Lecture Notes: An Antibody Fv Against an Acyl-CoA Thioester Hydrolase

The target was an acyl-CoA thioester hydrolase from Pseudonocardiaceae; enzymes of this class split acyl-CoA into free coenzyme A and an acid. The sequence shown may be one domain of it. The binder was an antibody Fv, with a heavy chain (HC) and a light chain (LC). Structures and binding outcomes alike were computed from modelled complexes, not measured.

Target sequence: MTDRRAIAEMPLRVRYHECDGQGVVFNAHYLAYVDMAAFEVEKALFGSHRDFLATGLDLVVAESNLRYHAPCRFDDELVVSAFLTHLGSTSLIFDHEIRRGALLTTEARVRYVFVDQKTFRPRQPPDEVRDRYLPFLPTPEHA

Starting binder: VH: EVQLVESGGGLIQPGGSLRLSCAASGFTISSYSMSWVRQAPGKGLEWVSVIEGSRLILYADSVKGRFTISRDNSKNTLYLQMSSLRAEDTAVYYCARSFASDSAYWGQGTMVTVSS VL: DIQMTQSPFTLSASVGDRVTITCRASQSAYDEVNWYQQKPGKAPKLLIYAASYLQSGVPSRFSGSESGTDFTLTISSLQPEDFATYYCQQSFNYPYTFGQGTKVEIK

Here is the predicted structure of the unmutated complex.
Amino acid sequence: MTDRRAIAEMPLRVRYHECDGQGVVFNAHYLAYVDMAAFEVEKALFGSHRDFLATGLDLVVAESNLRYHAPCRFDDELVVSAFLTHLGSTSLIFDHEIRRGALLTTEARVRYVFVDQKTFRPRQPPDEVRDRYLPFLPTPEHA
Amino acid sequence: EVQLVESGGGLIQPGGSLRLSCAASGFTISSYSMSWVRQAPGKGLEWVSVIEGSRLILYADSVKGRFTISRDNSKNTLYLQMSSLRAEDTAVYYCARSFASDSAYWGQGTMVTVSS
Amino acid sequence: DIQMTQSPFTLSASVGDRVTITCRASQSAYDEVNWYQQKPGKAPKLLIYAASYLQSGVPSRFSGSESGTDFTLTISSLQPEDFATYYCQQSFNYPYTFGQGTKVEIK
Repeated sequence: MTDRRAIAEMPLRVRYHECDGQGVVFNAHYLAYVDMAAFEVEKALFGSHRDFLATGLDLVVAESNLRYHAPCRFDDELVVSAFLTHLGSTSLIFDHEIRRGALLTTEARVRYVFVDQKTFRPRQPPDEVRDRYLPFLPTPEHA
Repeated sequence: EVQLVESGGGLIQPGGSLRLSCAASGFTISSYSMSWVRQAPGKGLEWVSVIEGSRLILYADSVKGRFTISRDNSKNTLYLQMSSLRAEDTAVYYCARSFASDSAYWGQGTMVTVSS
Repeated sequence: DIQMTQSPFTLSASVGDRVTITCRASQSAYDEVNWYQQKPGKAPKLLIYAASYLQSGVPSRFSGSESGTDFTLTISSLQPEDFATYYCQQSFNYPYTFGQGTKVEIK
């Protein structure tokens, strides 16, 4: 892990309905936390989810991979961070870290595909969209 | 109608310089990733360089330090400034808009021959 | 860099034949592989993008598929206008590298 800049950091507090009878967060809710952080990314880059959709694009999840290192429990205060790790011609990859203080509890990697809103076919986004993401790539090159 | 028209190719001696131009019409050049792709006679396609947005410029290792990609948004034109030319730079040079989806488009190419 | 290894380099076929061209990426490019057709003296024409999506205006006899790092272009019934050179290209990670090309020739 190098010095990388999160596009969004979303604080949250674990709620009762997110936990099993032992007070431990169900695995499915970690993906929900990641999804909520993805909307925070859109807010940071475009102002809102609605403004992102106004570009004529949408993002669909192509795959998700989660690794669980430590359980999260009811009433834990967590921060979900979103890092851009890759931007391809029609896709992007985020890494997410879910932390309780300094403790990394969960990691996620999600690959999204840019699609045309009308056809749902993969679409290379125009430069004004890509330009919002570029500053957050971990290893930018220059001329 | 989208068009990309390359120009500036020709015969040049090794060590020389050339500037290729790609005049775009039917779209705003700054709205798309713009690349140069070359093809040596009888050979395959080789990606050369890209300019994307306000920040991203990248080069193939084979041309890094010798070629400079740029654009003039007021003229809607992409450029490739080539210097320290070598025989292996001999190729048809294509201007390409994007590479995937319906936004992909290629010009007809301009021939650069580096020969003593 | 991601290398794209394309095979075969040359393929002889008759009109009506099913033609298969393969391309292997040296590391994962996910589904970000494009296929191009090029005829002599012409610029490349995009056929398939994102491994399996047919570009507008391209006949349905063309299809693309992927399995891991292996990518395939298939022409289900070769037509006279399909004799050309075909290139795969990955567009996942710069430099956006091309395969060496496959020339499809009349038998």

Residues are numbered sequentially along each chain. The site combined a charged helical patch (Asp127, Arg130, Asp131), strand residues (Glu63, His86, Ile93, Arg111), the Gly88–Ser91 stretch, the Arg121–Gln124 loop and the tail from Pro140 to Ala143. In the starting model the HC mainly covered the helical patch, and the LC covered the strands and the Arg121–Pro122 corner. Each design below changed the best one so far, called the incumbent.

1. The first design carried the mutation E32D on the LC. Predicted binding went down sharply vs. the incumbent, which was kept. Glu32, in CDR-L1, had hydrogen-bonded through its side chain to target Ser89, Thr90 and Ser91 and lain against Gly88 and Thr90. The model gave no reliable placement for Asp32. Aspartate keeps the charge but is shorter, so reach probably mattered here.

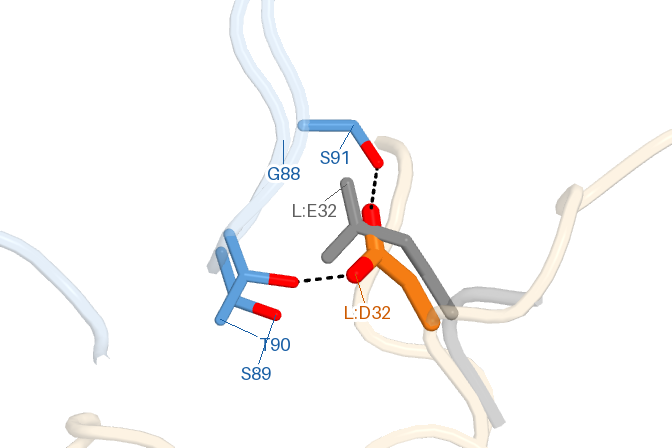
Close-up of LC E32D with target residues Gly88, Ser89, Thr90 and Ser91; the old side chain is gray, the new one orange and the target blue. The close-ups each come from a single predicted structure, whose polar contacts are dashed; some don't hold up in repeat predictions, and the text doesn't count them.

2. The next design carried L56H on the HC. Its predicted affinity trailed that of the incumbent, which stayed in place. Leu56, in CDR-H2, had packed on target Leu134, one greasy side chain against another. His56 could not be placed with confidence. A plausible reason is that histidine, being more polar, suits a leucine neighbour less well.

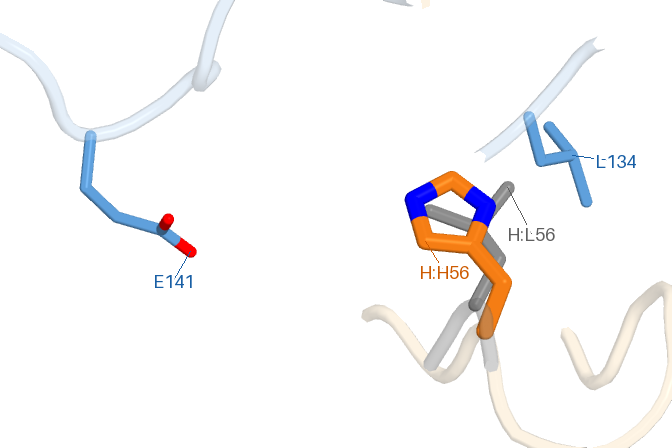
Close-up of HC L56H with target residues Leu134 and Glu141.

3. This design combined HC S33G, A100S and D102E. Against the incumbent it likely won on binding by a large margin, and it became the new incumbent. Gly33 lost the serine side chain's hydrogen bond to target Asp127 but kept the one from its backbone. Ser100, in CDR-H3, gained a backbone hydrogen bond to Gln124, where Ala100 had made only slight contact. Residue 102 had no steady target contact before or after. Elsewhere, LC Asn93 now packed on His142 and LC Tyr96 reached Ala143, while HC Arg55 let go of Pro135. The mutations came together, so none can be credited alone.

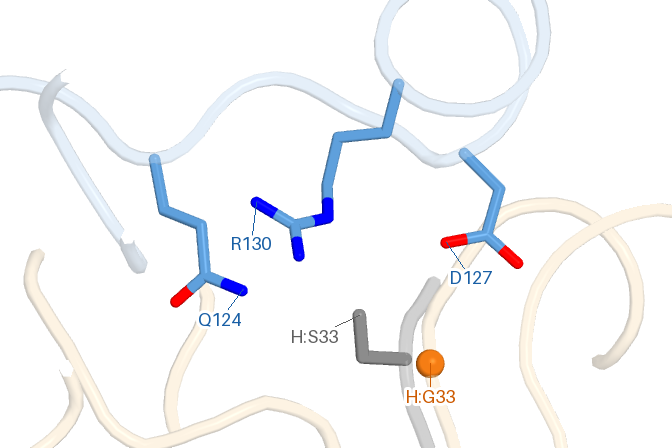
Close-up of HC S33G with target residues Gln124, Asp127 and Arg130.

4. This design combined HC L58F and S100D with LC Y94L. Its interface was predicted to be far worse than that of the incumbent, which was retained. Phe58 still packed on target Glu141. Asp100 gave up its backbone hydrogen bond to Gln124 for packing on Arg123 and Gln124. Leu94, in CDR-L3, lost both the backbone pairing with Glu141 and Ala143 and the packing on Ala143. HC Arg71 gained a salt bridge with Asp127, evidently too little to compensate. The loss of the tail contacts may have contributed, but the mutations were not separated.

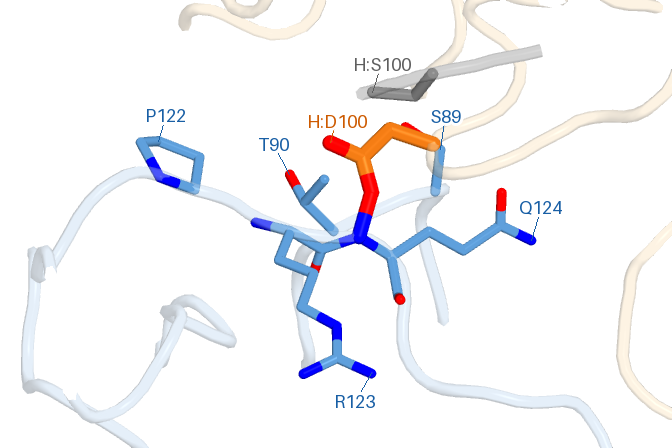
Close-up of HC S100D with target residues Ser89, Thr90, Pro122, Arg123 and Gln124.

5. This design combined HC S31N and E52R with LC E32L. Predicted binding went down sharply vs. the incumbent, which was not replaced. HC Ser31 had paired backbone to backbone with target Asp127; HC Glu52 had formed a salt bridge with Arg130, though close to the like-charged Asp127. LC Glu32 had held the Ser89–Ser91 stretch. None of the new residues was reliably placed. Leucine cannot form glutamate's side-chain hydrogen bonds, and arginine would sit near Arg130 with the same charge; either could have hurt.

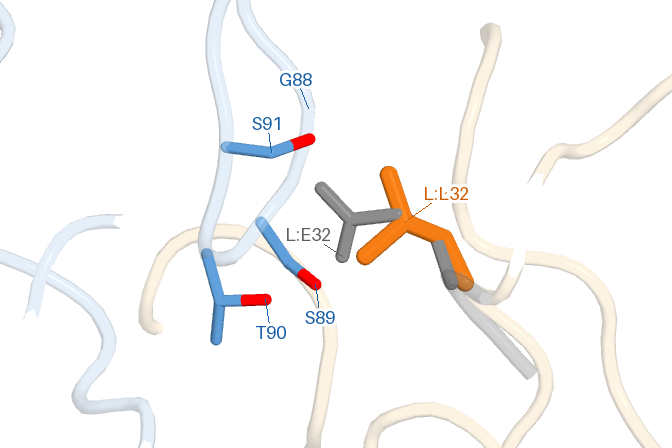
Close-up of LC E32L, laid onto the earlier design's pose, with target residues Gly88, Ser89, Thr90 and Ser91.

6. This design combined HC E52A with LC D31S and A50P. The predicted affinity trailed far behind that of the incumbent, which remained the reference. Glu52 had bridged target Arg130, LC Asp31 had bridged Arg111, and LC Ala50 had packed on Pro122. The new contacts were too uncertain to read. Alanine and serine carry no charge, so both salt bridges would be lost, a possible cause that this combination cannot prove.

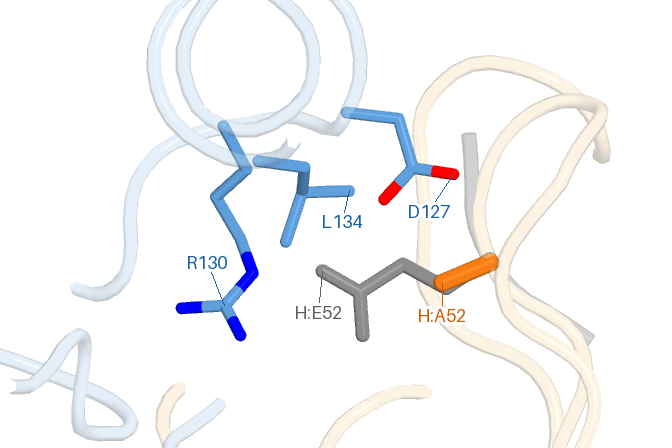
Close-up of HC E52A, laid onto the earlier design's pose, with target residues Asp127, Arg130 and Leu134.

7. The mutation here was Y49V on the LC. Against the incumbent it likely lost on binding, and the incumbent stood. Tyr49, a framework residue, had hydrogen-bonded to target Arg121 and packed on Pro122; Val49 only grazed Thr90 and Pro122. Valine has neither a hydroxyl nor an aromatic ring, which probably explains the loss. New contacts from HC Arg71 to Asp127 and HC Phe99 to Ser89 did not make up for it.

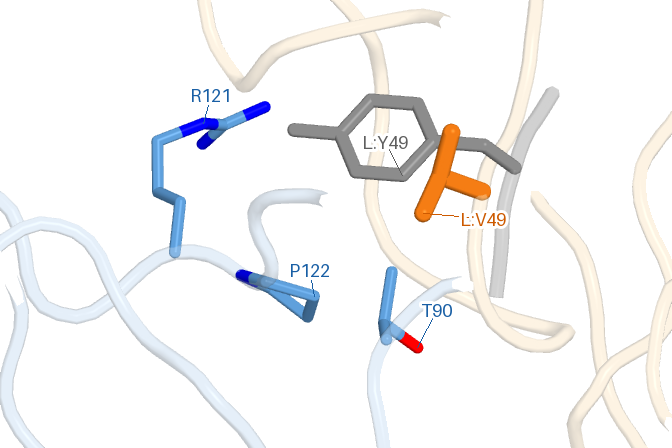
Close-up of LC Y49V with target residues Thr90, Arg121 and Pro122.

8. The mutation here was G53Y on the HC. Its interface was predicted to be far worse than the incumbent's, so the incumbent was kept. Gly53, in CDR-H2, had given a backbone hydrogen bond to target Asp127. Tyr53 replaced it with side-chain hydrogen bonds to Asp127 and Arg130 and packing across Asp127, Arg130, Asp131 and Leu134. On paper that is a richer set, so the contacts do not explain the result; the bulk of tyrosine may have carried a cost they do not show.

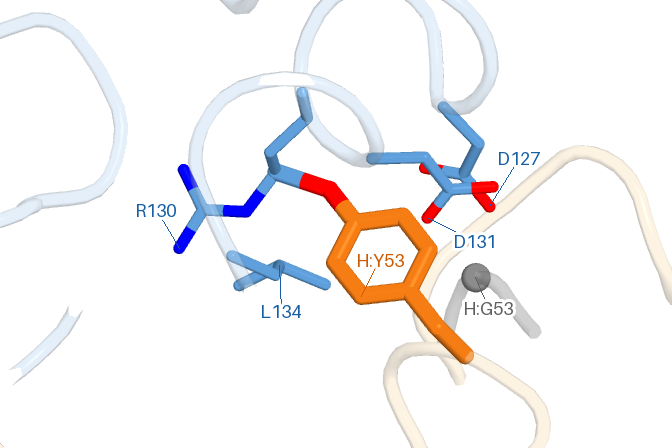
Close-up of HC G53Y with target residues Asp127, Arg130, Asp131 and Leu134.

9. The mutation here was E52S on the HC. Predicted binding was about flat vs. the incumbent, which was therefore not replaced. Glu52 had bridged target Arg130 while crowding the like-charged Asp127. Ser52 gave up the bridge and hydrogen-bonded to Asp127 instead. Losing an attraction and a repulsion together may have roughly balanced out. On the LC, some contacts of Tyr94 and Tyr96 with Ala143 also disappeared.

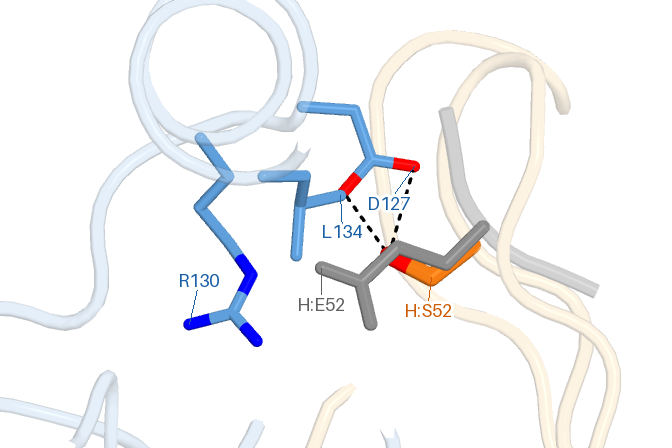
Close-up of HC E52S with target residues Asp127, Arg130 and Leu134.

10. This design combined HC Y32P and L58V with LC S91G. The predicted affinity trailed far behind that of the incumbent, which was retained. Tyr32 had only grazed target Asp127, Leu58 had packed on Glu141, and LC Ser91 had bonded to Ser89 through both backbone and side chain. The new residues had no dependable placement. Glycine has no side chain to keep that last hydrogen bond, but the drop cannot be assigned to any one mutation.

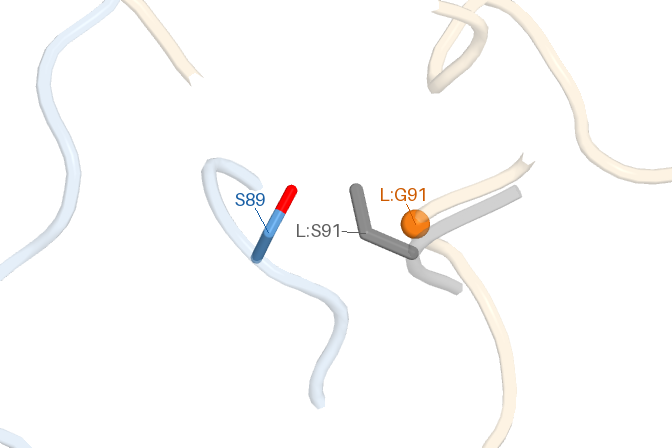
Close-up of LC S91G with target residue Ser89.

11. The mutation here was Y32K on the HC. Against the incumbent it likely tied on binding, near enough, and the incumbent stayed. Tyr32 had touched target Asp127 only lightly, and Lys32 did the same. Lysine's positive charge could in principle suit an aspartate, but no salt bridge appeared in the model, which fits the small effect.

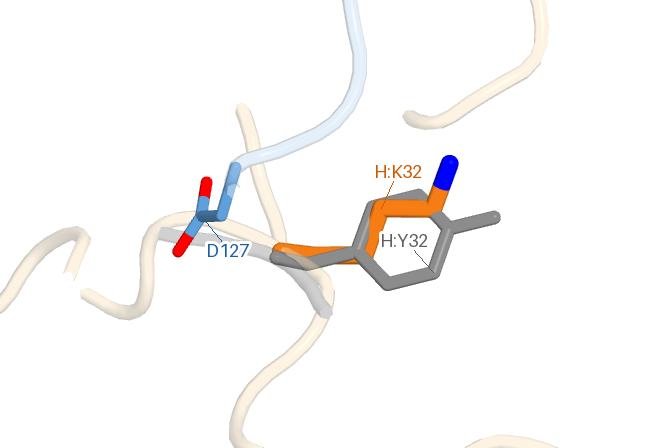
Close-up of HC Y32K with target residue Asp127.

12. This design combined Y30W, E32A and L54W, all on the LC. Its interface was predicted to be far worse than the incumbent's, and the incumbent was kept. Tyr30 had packed on target Glu63, Ile93 and Arg111, Glu32 had held Ser89 to Ser91, and Leu54 had given a backbone hydrogen bond to Arg121. The replacements were not confidently modelled. Alanine cannot form glutamate's side-chain hydrogen bonds, a likely contributor, though the tryptophans may have mattered too.

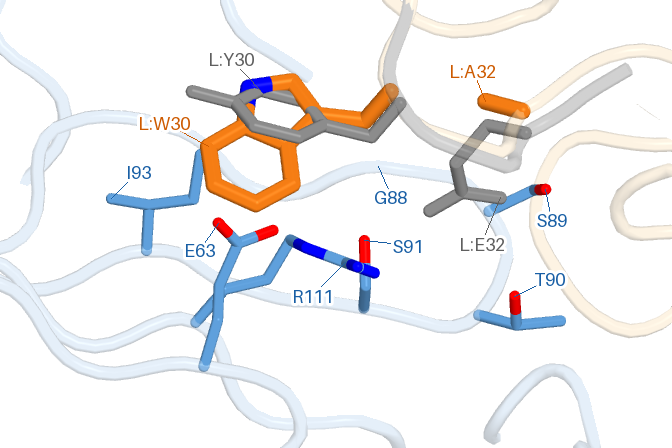
Close-up of LC E32A and Y30W, laid onto the earlier design's pose, with target residues Glu63, Gly88, Ser89, Thr90, Ser91, Ile93 and Arg111.

13. The mutation here was Y94I on the LC. Predicted binding went down sharply vs. the incumbent, which stood. Tyr94 had paired by backbone with target Glu141 and Ala143 and packed on Ala143. Ile94 had no trustworthy placement. Isoleucine lacks the aromatic ring, so some of that packing was probably lost.

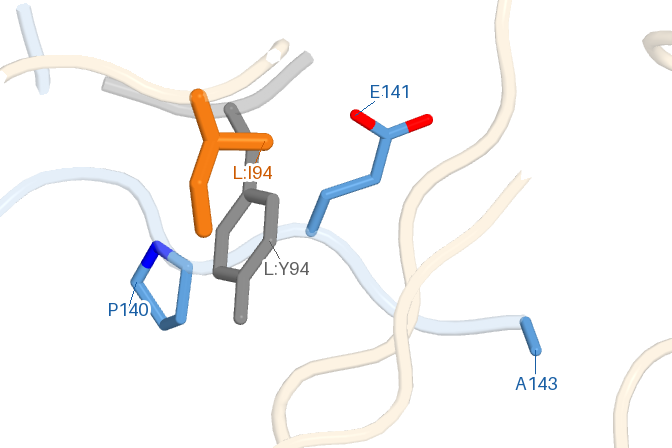
Close-up of LC Y94I with target residues Pro140, Glu141 and Ala143.

14. The mutation here was N93Q on the LC. Its predicted affinity exceeded that of the incumbent, and it became the new incumbent. Asn93, in CDR-L3, had packed on target His142. Gln93 kept that packing and added a hydrogen bond to His86. Glutamine has the same amide on a longer side chain, so extra reach is the likely reason.

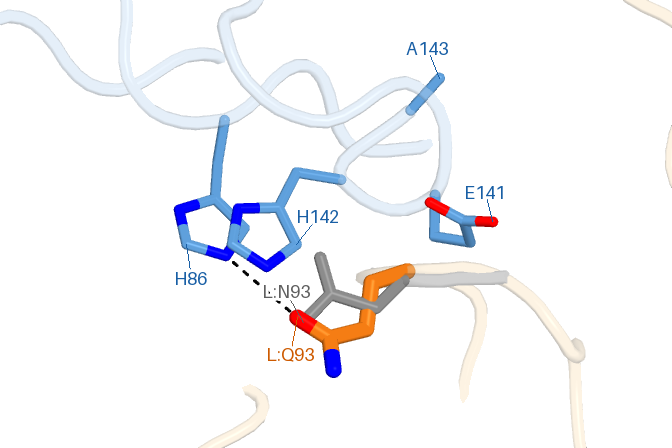
Close-up of LC N93Q with target residues His86, Glu141, His142 and Ala143.

15. This design combined HC E52S and E102D with LC Q93N. Against the incumbent it likely lost on binding, and the incumbent was kept. Ser52 again exchanged the Arg130 salt bridge for a hydrogen bond to target Asp127, and residue 102 again had no steady contact. Asn93 lost the hydrogen bond to His86 and only skimmed His86, Glu141 and His142. The shorter amide may account for part of the drop, but the mutations were not separated.

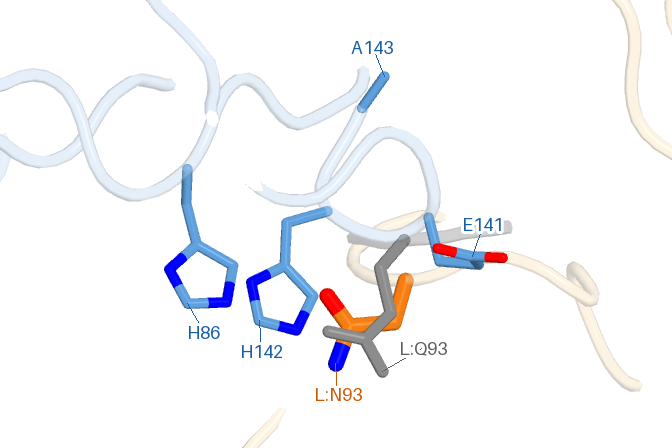
Close-up of LC Q93N with target residues His86, Glu141, His142 and Ala143.

16. The mutation here was S54Y on the HC. Its interface was predicted to be worse than the incumbent's, so the incumbent remained. Ser54, in CDR-H2, had hydrogen-bonded to target Asp131 through both backbone and side chain; Tyr54 made only passing contact there. The larger side chain probably fitted less well.

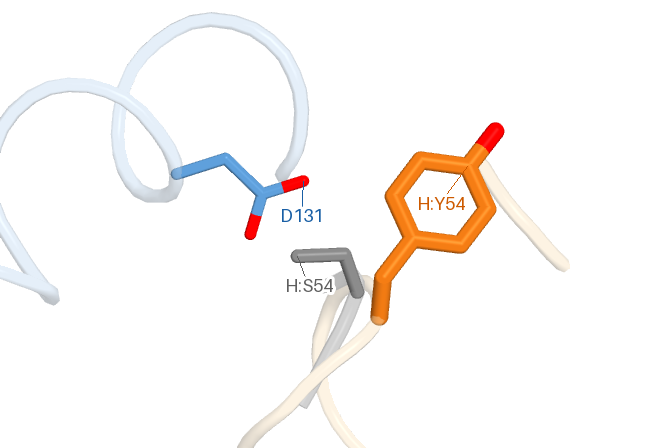
Close-up of HC S54Y with target residue Asp131.

The overall best was therefore the design from paragraph 14, carrying HC S33G, A100S and D102E with LC N93Q. It was predicted to bind far better than the start, with moderate confidence in its modelled interface.

Final binder: VH: EVQLVESGGGLIQPGGSLRLSCAASGFTISSYGMSWVRQAPGKGLEWVSVIEGSRLILYADSVKGRFTISRDNSKNTLYLQMSSLRAEDTAVYYCARSFSSESAYWGQGTMVTVSS VL: DIQMTQSPFTLSASVGDRVTITCRASQSAYDEVNWYQQKPGKAPKLLIYAASYLQSGVPSRFSGSESGTDFTLTISSLQPEDFATYYCQQSFQYPYTFGQGTKVEIK

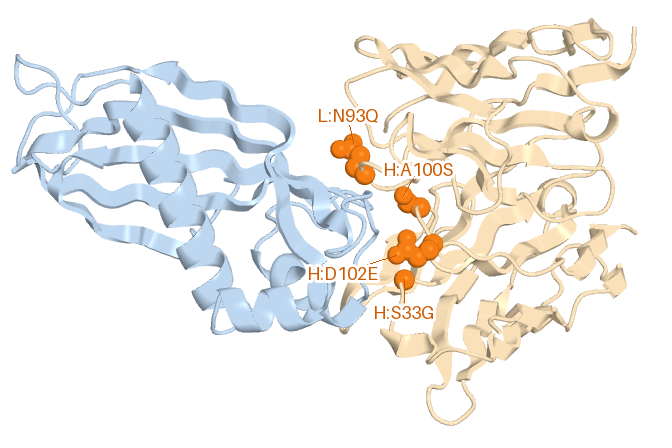
The whole final complex, with the target pale blue, the binder pale orange and the side chains that differ from the start as orange spheres.

What this target wants from a binder, as far as the predictions favor it, begins with the LC. Position 32 should be glutamate, long and acidic, to hold Ser89 to Ser91: aspartate alone was predicted far worse, and leucine and alanine appeared only in losing combinations. Position 49 favors tyrosine for Arg121 and Pro122, and position 94 favors tyrosine against the tail. Position 93 favors glutamine, whose amide can reach His86 as well as His142.

On the HC, the helical patch favors small residues at 53 and 54, where tyrosine was predicted to hurt, and a greasy leucine at 56 facing Leu134. Position 52 is more tolerant, since serine alone roughly matched glutamate, and position 32 accepted lysine. Glycine at 33 and serine at 100 belong to a favorable combination, but their separate shares are unknown. So are the effects of the changes tried at HC 31 and 58 and at LC 30, 31, 50, 54 and 91, which were tested only in groups.

The habits to avoid are shortening a side chain that reaches a polar partner, putting bulk where a small residue sits close to the helix, and trusting a longer list of contacts to mean tighter predicted binding.